The target is prolyl 3-hydroxylase 1 (P3H1) from chicken, an enzyme that modifies collagen. The site is made mostly of loops, with a few strand residues, and mixes charged side chains with prolines and aromatic rings.

Target sequence: SHLVCRTAIDEKQEGRSDNSHEVHVDNCILNAEALVCVKEPPAYTFRDYSAILYLNGDFEGGAFYFTELDAKTQTAEVQPQCGRAVGFSSGSENPHGVKAVTKGQRCAIALWFTL

The binder is an antibody Fv, starting from: VH: QVQLQQSGPRLVRPSQTLSLTCAISGDSVSSNRAAWSWIRQSPSRGLEWLGRTYYRSKWYNDYAVSVKSRITVNPDTSRNQFTLQLNSVTPEDTALYYCAREYPEYWAFDIWGQGTLVTVSS VL: QSALTQPASVSGSPGQSITISCTGTSSDVGGYNRVSWYQQHPDKAPKVLLYEVSYEPSGVSSRFSGSKSGNTASLTISGLQAEDQADYHCSSYTSSKTYVFGGGTKLTVL

Here is the predicted structure of the unmutated complex.
């Protein structure tokens, strides 16, 4: 498990647009230009399932989203909400990232499972 | 807290082997979440990644192309350390050598040793 | 020389924002979201500021932010402070399972 928090810059710096976490895959090394995800060491190839648990919801931005292998074409988005969990397979079918936090602080727990 | 402590000679003659050791405290060299790298720094070339060792059910190594024919990075699980051996050194290998922990999930070097300045000269 | 291109130096005044670029190729910066940035003060080991382009580790100021477009990654320091005066290095994972570094950028705070 892993506690992750991301804080927006103060209001004077509103408009910060950098993602809180760029698109990646949990058990392989994604190359978005070549549209491949290489499942071999040193990647954590033993991860079979992943989960994110939101610890709060009093922030703006910070949405969890899925993409195609290109790391650009969004296929789904999960709205942040305290106590909401997102579960997904760790492989190349689920590239994902976290959008910019524009106000407040986003905190979540990440979990990984091996079958 | 995780710390990396380097040791080894600071003067090496040309054509000999440069050998450095990095002792790990607060983590295990056989951790399945980390990788253990050597990086050097010189005024003319800046930071230069040399190679790494890591355990994922078995031991693996990856080496920079520029040194691949001369480098070996070995773990020592009994002493919880890893070593750098660079064969056939020339004055071009003079640099400040660092060991570092790579946390592969982040693909970055989050813990660095204190650095060892190695001079290669007659 | 260095595999990734950074400006040799940049400068700014306290309170300003500055940006340092890091340009590579499709085989490193362009292909992977595996760019990291390091701050290095004189006679000190580098300290990681960002990984995976924009991810801030615990204990690093939110004044540091990162982004990437094509083959160029950028580090932005907002609210520049005197202690930000240091060398800054970028690094990227490569298609050969190796790492490459930029040549470094000396930041001077005026």
């Amino acid at each position: 498990s892993h506690l992750v928090c991301r804080t927006a810059i103060d209001e004077k710096q509103e408009g910060r647009s950098d993602n809180s976490h760029e698109v990646h895959v949990d058990n392989c090394i994604l190359n978005a230009e070549a549209l491949v995800c290489v499942k071999e060491p040193p990647a954590y190839t033993f991860r079979d399932y992943s989960a994110i648990l939101y610890l709060n919801g009093d922030f703006e931005g910070g949405a969890f989203y899925f993409t195609e292998l290109d790391a650009k074409t969004q296929t789904a988005e999960v709205q942040p909400q305290c106590g909401r969990a997102v579960g997904f397979s760790s492989g190349s079918e689920n590239p994902h990232g976290v959008k910019a936090v524009t106000k407040g602080q986003r905190c979540a727990i990440a979990l990984w499972f091996t079958l | 807290q995780v710390q990396l402590q380097q040791s080894g000679p600071r003067l090496v003659r040309p054509s000999q082997t440069l050998s450095l050791t990095c002792a790990i405290s607060g983590d295990s060299v056989s951790s399945n979440r980390a990788a253990w790298s050597w990086i050097r720094q010189s005024p003319s070339r800046g930071l230069e990644w040399l190679g790494r060792t890591y355990y994922r059910s078995k031991w693996y190594n990856d080496y920079a192309v520029s040194v691949k024919s001369r480098i070996t990075v070995n773990p020592d699980t009994s002493r919880n350390q890893f070593t750098l051996q660079l064969n056939s050194v020339t004055p071009e290998d003079t640099a400040l050598y660092y060991c570092a922990r790579e946390y592969p999930e982040y693909w970055a070097f989050d813990i660095w040793g204190q650095g060892t300045l190695v001079t290669v000269s007659s | 020389q260095s595999a990734l291109t950074q400006p040799a130096s940049v400068s700014g005044s306290p309170g300003q924002s500055i940006t340092i670029s890091c340009t590579g190729t499709s085989s490193d910066v362009g292909g992977y979201n595996r760019v990291s940035w390091y701050q290095q003060h004189p006679d000190k080991a580098p300290k990681v500021l960002l990984y995976e382009v924009s991810y801030e580790p615990s204990g690093v100021s939110s004044r540091f932010s990162g982004s990437k477009s094509g083959n160029t990654a950028s580090l932005t320091i907002s609210g520049l402070q005197a202690e930000d005066q240091a060398d800054y290095h970028c690094s990227s994972y490569t298609s050969s399972k190796t790492y490459v570094f930029g040549g470094g950028t000396k930041l001077t705070v005026l």

Residues are numbered sequentially along each chain, not by an antibody scheme. Every verdict on binding is a prediction drawn from a modeled interface, so structures and outcomes alike are computed rather than measured.

Problem 1. What happens when three aromatic edits arrive together: heavy-chain p.Tyr103Trp with light-chain p.Arg34Tyr and p.Glu52Tyr?

Solution. The set is expected to reduce affinity and is dropped. Light-chain Glu52 hydrogen-bonds to target His21, whereas Tyr52 lies against target Ala34 and Val36. Light-chain position 34 moves from grazing target His24 and Val25 to resting on Val38, and heavy-chain position 103 loses its faint touch on target Tyr44. The whole antibody sits differently, so no single edit can be blamed.

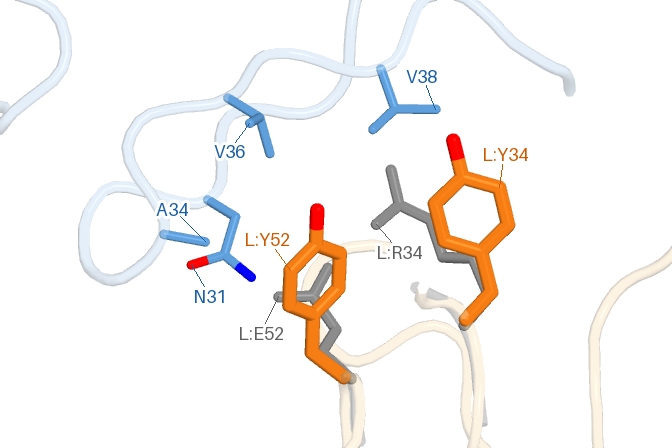
Light-chain p.Glu52Tyr and p.Arg34Tyr, with the old binder laid onto the new pose, old side chains gray, new ones orange, and target Asn31, Ala34, Val36 and Val38 blue. Only one of the repeated predictions is pictured each time, with dashes for its possible hydrogen bonds; the text follows the consensus of the predictions, so the two can differ.

Problem 2. How do light-chain p.Gly31His and p.Lys97Tyr fare?

Solution. They score far below the parent sequence, which stays. Light-chain Gly31 makes a backbone-to-backbone hydrogen bond with target Ala32, and light-chain Lys97 bonds to the backbone of target Pro41. The variant cannot be placed reliably, so its contacts are unknown. Glycine may permit a loop shape that histidine resists, but losing the lysine could matter too.

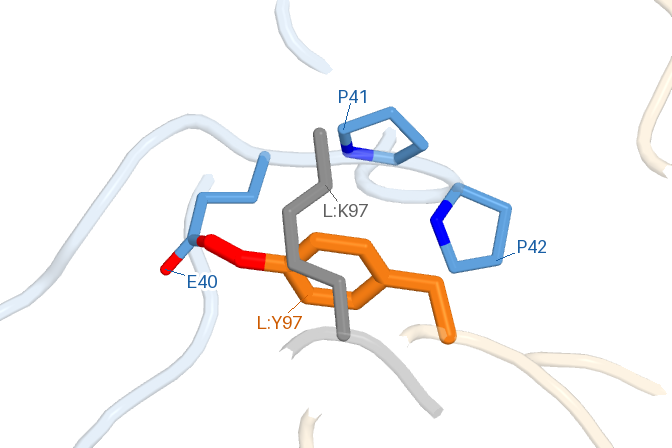
Light-chain p.Lys97Tyr beside target Glu40, Pro41 and Pro42.

Problem 3. What does light-chain p.Asn33Arg do alone?

Solution. It is predicted to be harmful and is not kept. Light-chain Asn33 rests against target Glu22 and hydrogen-bonds to the backbone of target Val23. Arginine near a glutamate sounds attractive, yet no trustworthy arrangement emerges. The short amide probably fits a spacing that the long cation cannot.

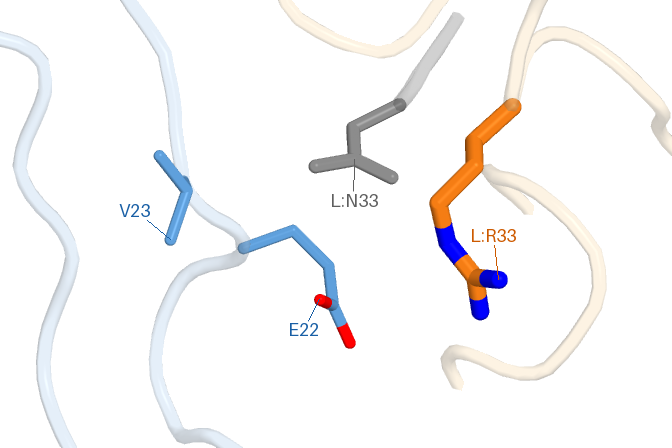
Light-chain p.Asn33Arg with target Glu22 and Val23.

Problem 4. What follows from pairing heavy-chain p.Asn32His with light-chain p.Arg34Tyr?

Solution. The pair is expected to enhance affinity, and this variant becomes the parent sequence. Heavy-chain His32 settles against target Phe46, which asparagine only brushes. Light-chain Tyr34 meets target Ile29, replacing arginine's marginal contacts. Both rings plausibly cover nonpolar surface better, though this trial cannot divide the credit. The gain comes despite heavy-chain Glu105 now sitting near the similarly charged target Asp26.

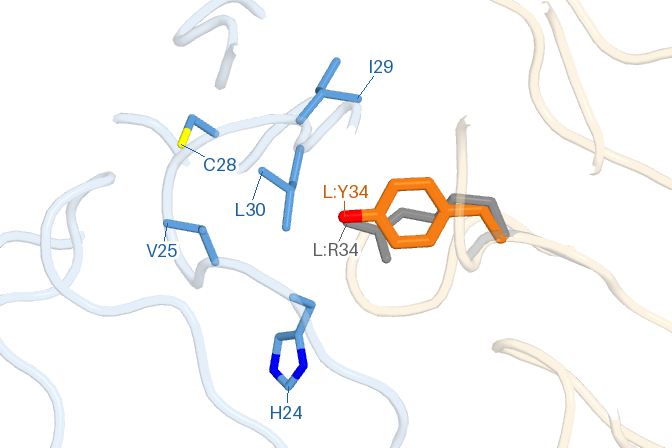
Light-chain p.Arg34Tyr among target His24, Val25, Cys28, Ile29 and Leu30.

Problem 5. What if the heavy-chain reversion p.His32Asn accompanies heavy-chain p.Pro104Leu?

Solution. The combination is predicted to be neutral, so the parent sequence stands. Heavy-chain position 32 loosens its hold on target Phe46, while heavy-chain Leu104 covers target Pro42 and Tyr44 as proline does. Unless the edits offset each other, the histidine is dispensable and another moderate nonpolar side chain can replace the proline.

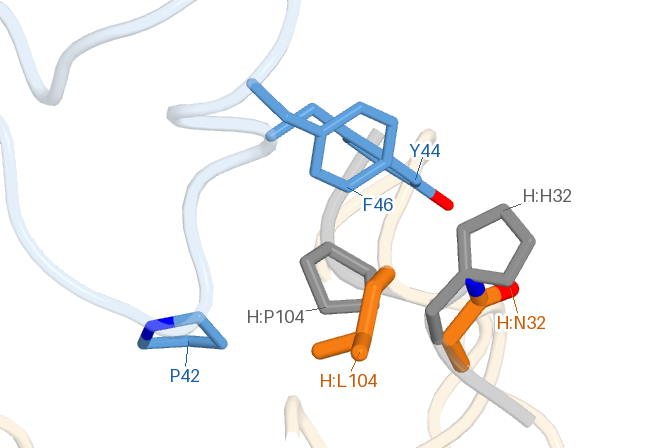
Heavy-chain p.Pro104Leu and p.His32Asn with target Pro42, Tyr44 and Phe46.

Problem 6. Where do heavy-chain p.His32Tyr and p.Arg33Gln, plus light-chain p.Ser54Ile, leave the design?

Solution. It scores about level with the parent sequence, and the edits are set aside. Heavy-chain Tyr32 retains the contact with target Phe46. Heavy-chain Gln33 keeps its backbone hydrogen bond to target Tyr44 while removing a positive charge near target Arg47. Light-chain position 54 trades a hydrogen bond to the backbone of target Asn19 for packing against target His21. Gains and losses may cancel.

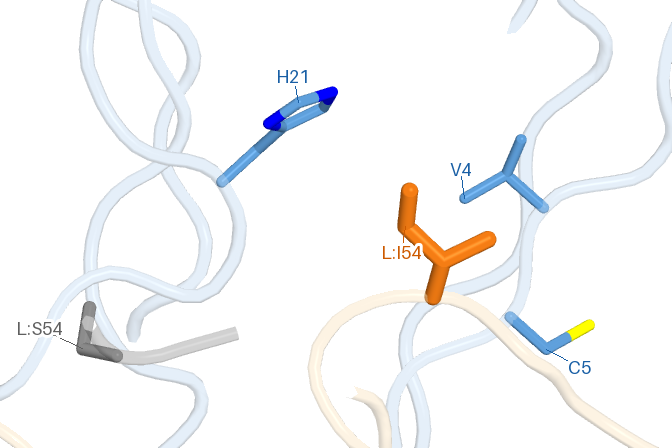
Light-chain p.Ser54Ile near target Val4, Cys5 and His21, with the old binder laid onto the new pose.

Problem 7. What is the effect of heavy-chain p.Arg56Ile with light-chain p.Asn33Phe and p.Tyr93Trp?

Solution. These edits are predicted to be severely damaging and are discarded. In the parent sequence, heavy-chain Arg56 lies along target Pro41 and Pro42 and bonds to the latter's backbone. Light-chain Asn33 bonds to the backbone of target Val23, and light-chain Tyr93 touches target Ile29. No dependable pose is found for the variant. Neither isoleucine nor phenylalanine can supply those side-chain hydrogen bonds, which may be part of the cost.

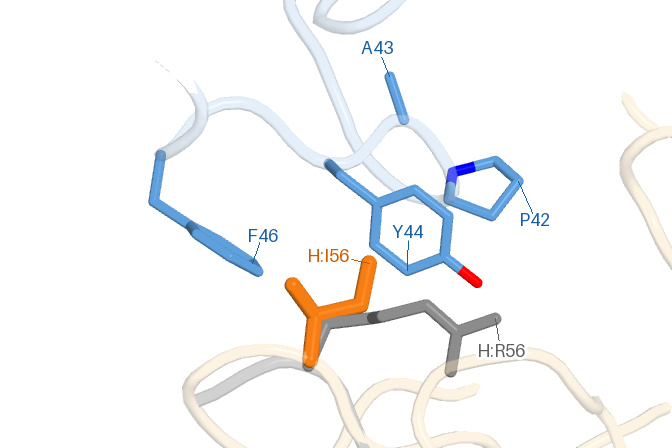
Heavy-chain p.Arg56Ile near target Pro42, Ala43, Tyr44 and Phe46, with the old binder laid onto the new pose.

Problem 8. How does the design respond to heavy-chain p.His32Asn and p.Tyr103Trp with light-chain p.Asn33Asp?

Solution. It scores slightly below the parent sequence, which is retained. Light-chain Asp33 still touches target Glu22, but loses the bond to target Val23 and brings two negative charges together, a plausible source of the decline. Heavy-chain position 32 also eases away from target Phe46, while heavy-chain Trp103, like tyrosine, only skims target Tyr44.

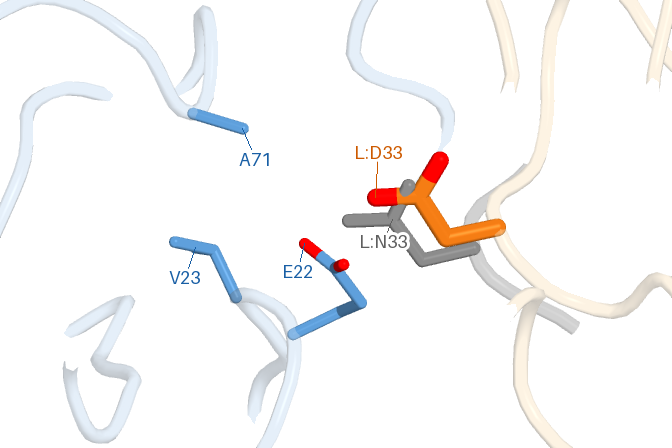
Light-chain p.Asn33Asp with target Glu22, Val23 and Ala71.

Problem 9. What about heavy-chain p.His32Asn with light-chain p.Ser91Thr and p.Lys97Arg?

Solution. This set is predicted to be slightly beneficial, and all three edits enter the parent sequence. Light-chain Arg97 preserves lysine's salt bridge to target Glu40 and its bond to the backbone of target Pro41. Heavy-chain Asn32 stays against target Phe46 this time, and light-chain position 91 has no lasting target contact either way. The contacts do not explain the small gain.

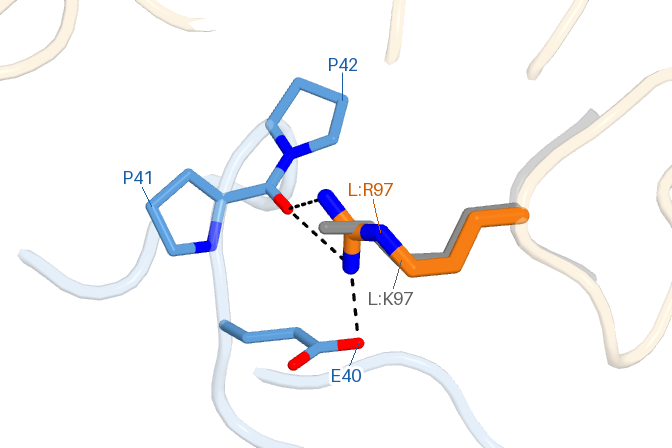
Light-chain p.Lys97Arg beside target Glu40, Pro41 and Pro42.

Problem 10. What comes of heavy-chain p.Arg52Val, p.Arg56Phe, p.Tyr60Met and p.Trp107Phe together with light-chain p.Arg97Asn?

Solution. They are expected to reduce affinity sharply, and none is carried forward. All five original residues contact target Pro41 or Pro42. Heavy-chain Trp107 also reaches target Ile29 and Ala43, and light-chain Arg97 pairs with target Glu40. The variant's placement is too uncertain to read, but it likely disrupts the cradle around the prolines, and neutral asparagine cannot form the salt bridge.

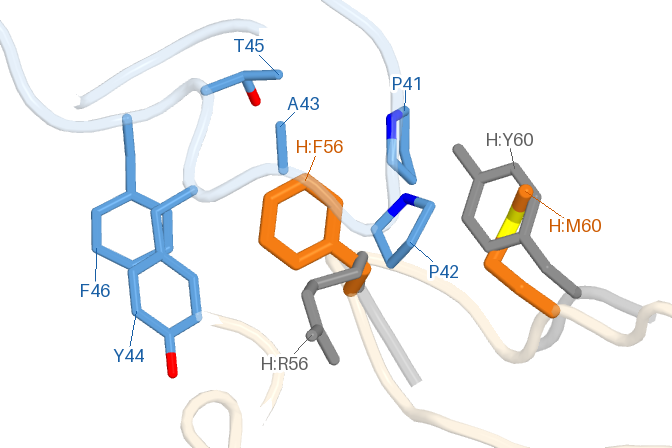
Heavy-chain p.Arg56Phe and p.Tyr60Met along target Pro41 through Phe46.

Problem 11. How do heavy-chain p.Arg33Asp, p.Ala34Tyr and p.Tyr103Trp fare alongside the light-chain reversions p.Thr91Ser and p.Arg97Lys?

Solution. Together they are predicted to be advantageous, giving a new parent sequence. Heavy-chain Asp33 keeps its backbone bond to target Tyr44 and no longer puts a positive charge beside target Arg47. That relief may help, although glutamine offers it in trial 6 without a net gain.

Heavy-chain Trp103 only grazes target His2 and Tyr44, and neither heavy-chain Tyr34 nor light-chain Ser91 holds a steady target contact. Light-chain Lys97 maintains the salt bridge to target Glu40, and the backbone of light-chain Ser62 gains a hydrogen bond to target Gln13. The credit belongs to the set.

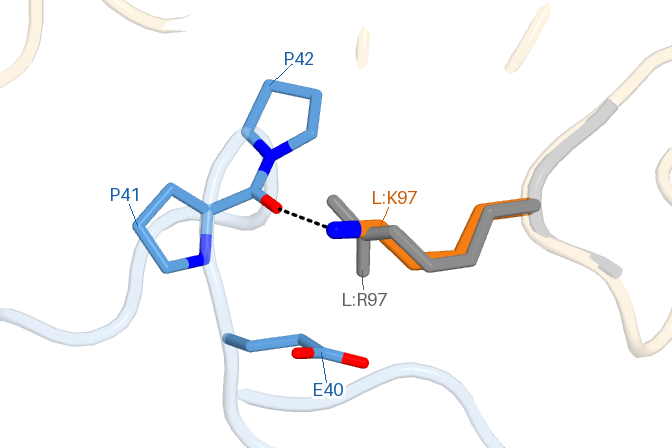
Light-chain p.Arg97Lys with target Glu40, Pro41 and Pro42.

Problem 12. What does heavy-chain p.Pro104Trp do by itself?

Solution. The edit is predicted to be deleterious and is left behind. Tryptophan touches target Pro42 and Tyr44 just as proline does, but its neighbors rearrange. Despite some new contacts elsewhere, heavy-chain Arg52 loses its packing against target Pro42, as does heavy-chain Tyr54 against target Pro41. Since leucine appears tolerated in trial 5, bulk is a likelier cause than the loss of proline.

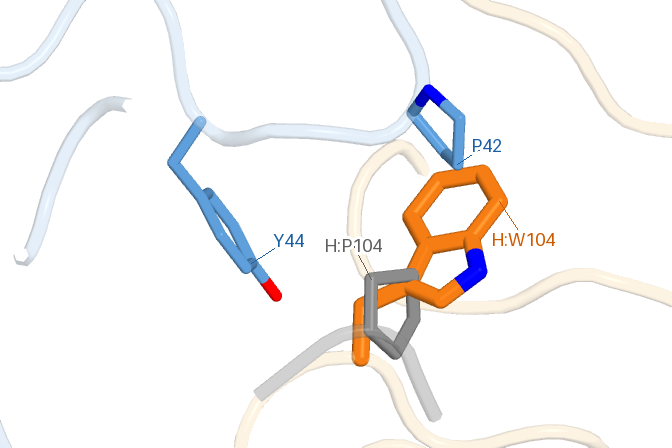
Heavy-chain p.Pro104Trp against target Pro42 and Tyr44.

Problem 13. What results from heavy-chain p.Asp33Tyr with light-chain p.Val29Ile and p.Val53Thr?

Solution. The trio is predicted to be harmless but no improvement, so the parent sequence remains. Heavy-chain Tyr33 keeps the backbone bond and adds packing against target Tyr44 and Phe46. Light-chain position 53 leaves target Glu22 and merely brushes target Val4, while light-chain position 29 still makes no steady contact. The added packing may be worth little, or may be offset.

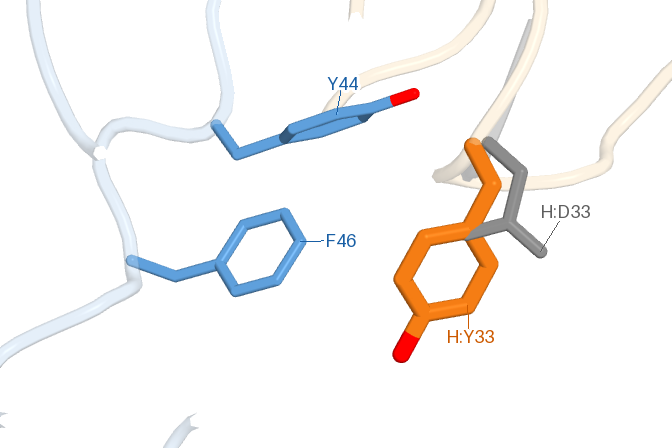
Heavy-chain p.Asp33Tyr with target Tyr44 and Phe46.

Problem 14. How do heavy-chain p.Asp33Ser and p.Ile111Tyr compare with the parent sequence?

Solution. Affinity is expected to stay about the same, and neither edit is adopted. Heavy-chain Ser33 makes the same backbone bond to target Tyr44, heavy-chain position 111 has no persistent target contact, and light-chain Ser62 loses its bond to target Gln13. A negative charge at heavy-chain position 33 therefore seems unnecessary.

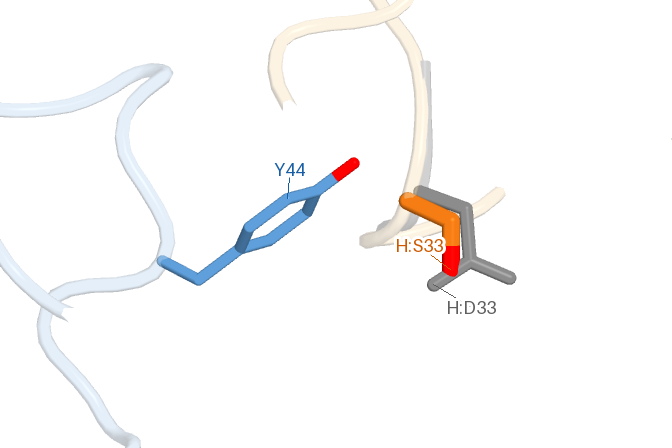
Heavy-chain p.Asp33Ser beside target Tyr44.

The best design overall comes from trial 11: VH: QVQLQQSGPRLVRPSQTLSLTCAISGDSVSSNDYAWSWIRQSPSRGLEWLGRTYYRSKWYNDYAVSVKSRITVNPDTSRNQFTLQLNSVTPEDTALYYCAREWPEYWAFDIWGQGTLVTVSS VL: QSALTQPASVSGSPGQSITISCTGTSSDVGGYNYVSWYQQHPDKAPKVLLYEVSYEPSGVSSRFSGSKSGNTASLTISGLQAEDQADYHCSSYTSSKTYVFGGGTKLTVL

It differs from the start by heavy-chain p.Arg33Asp, p.Ala34Tyr and p.Tyr103Trp and light-chain p.Arg34Tyr. It scores far above the starting design, and its interface is predicted with moderate confidence.

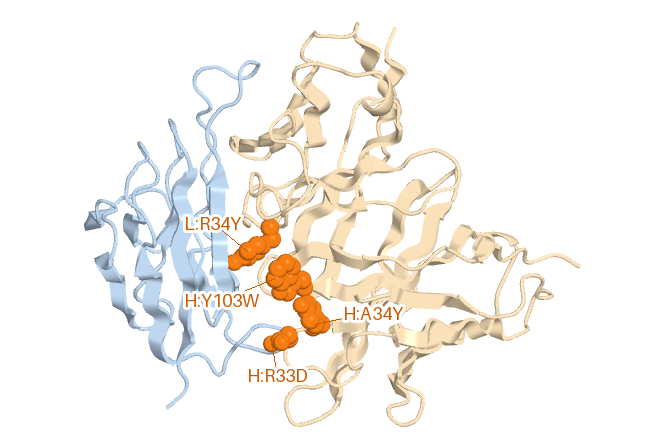
The whole final complex, with the target pale blue, the binder pale orange and side chains that differ from the start as orange spheres.

What, then, does this target want? The predictions favor a cradle of aromatic rings and arginines around target Pro41 and Pro42, built from heavy-chain Arg52, Tyr54, Arg56, Tyr60 and Trp107. Beside it, they favor lysine or arginine at light-chain position 97, facing target Glu40, and a modest nonpolar residue at heavy-chain position 104. Heavy-chain position 33 bonds through its backbone and accepts varied side chains, though arginine there sits near a like charge. The best model also retains two salt bridges that no edit tests: heavy-chain Glu105 with target Arg47, and light-chain Glu56 with target Arg16.

On the light-chain side, the predictions favor a small neutral amide at position 33, facing target Glu22 and Val23. They also support keeping light-chain Gly31, Tyr34 and Glu52, although these are only tested in combinations. They argue against arginine, and probably aspartate, at light-chain position 33, against tryptophan at heavy-chain position 104, and against replacing several hydrogen-bonding side chains with hydrophobic ones at once.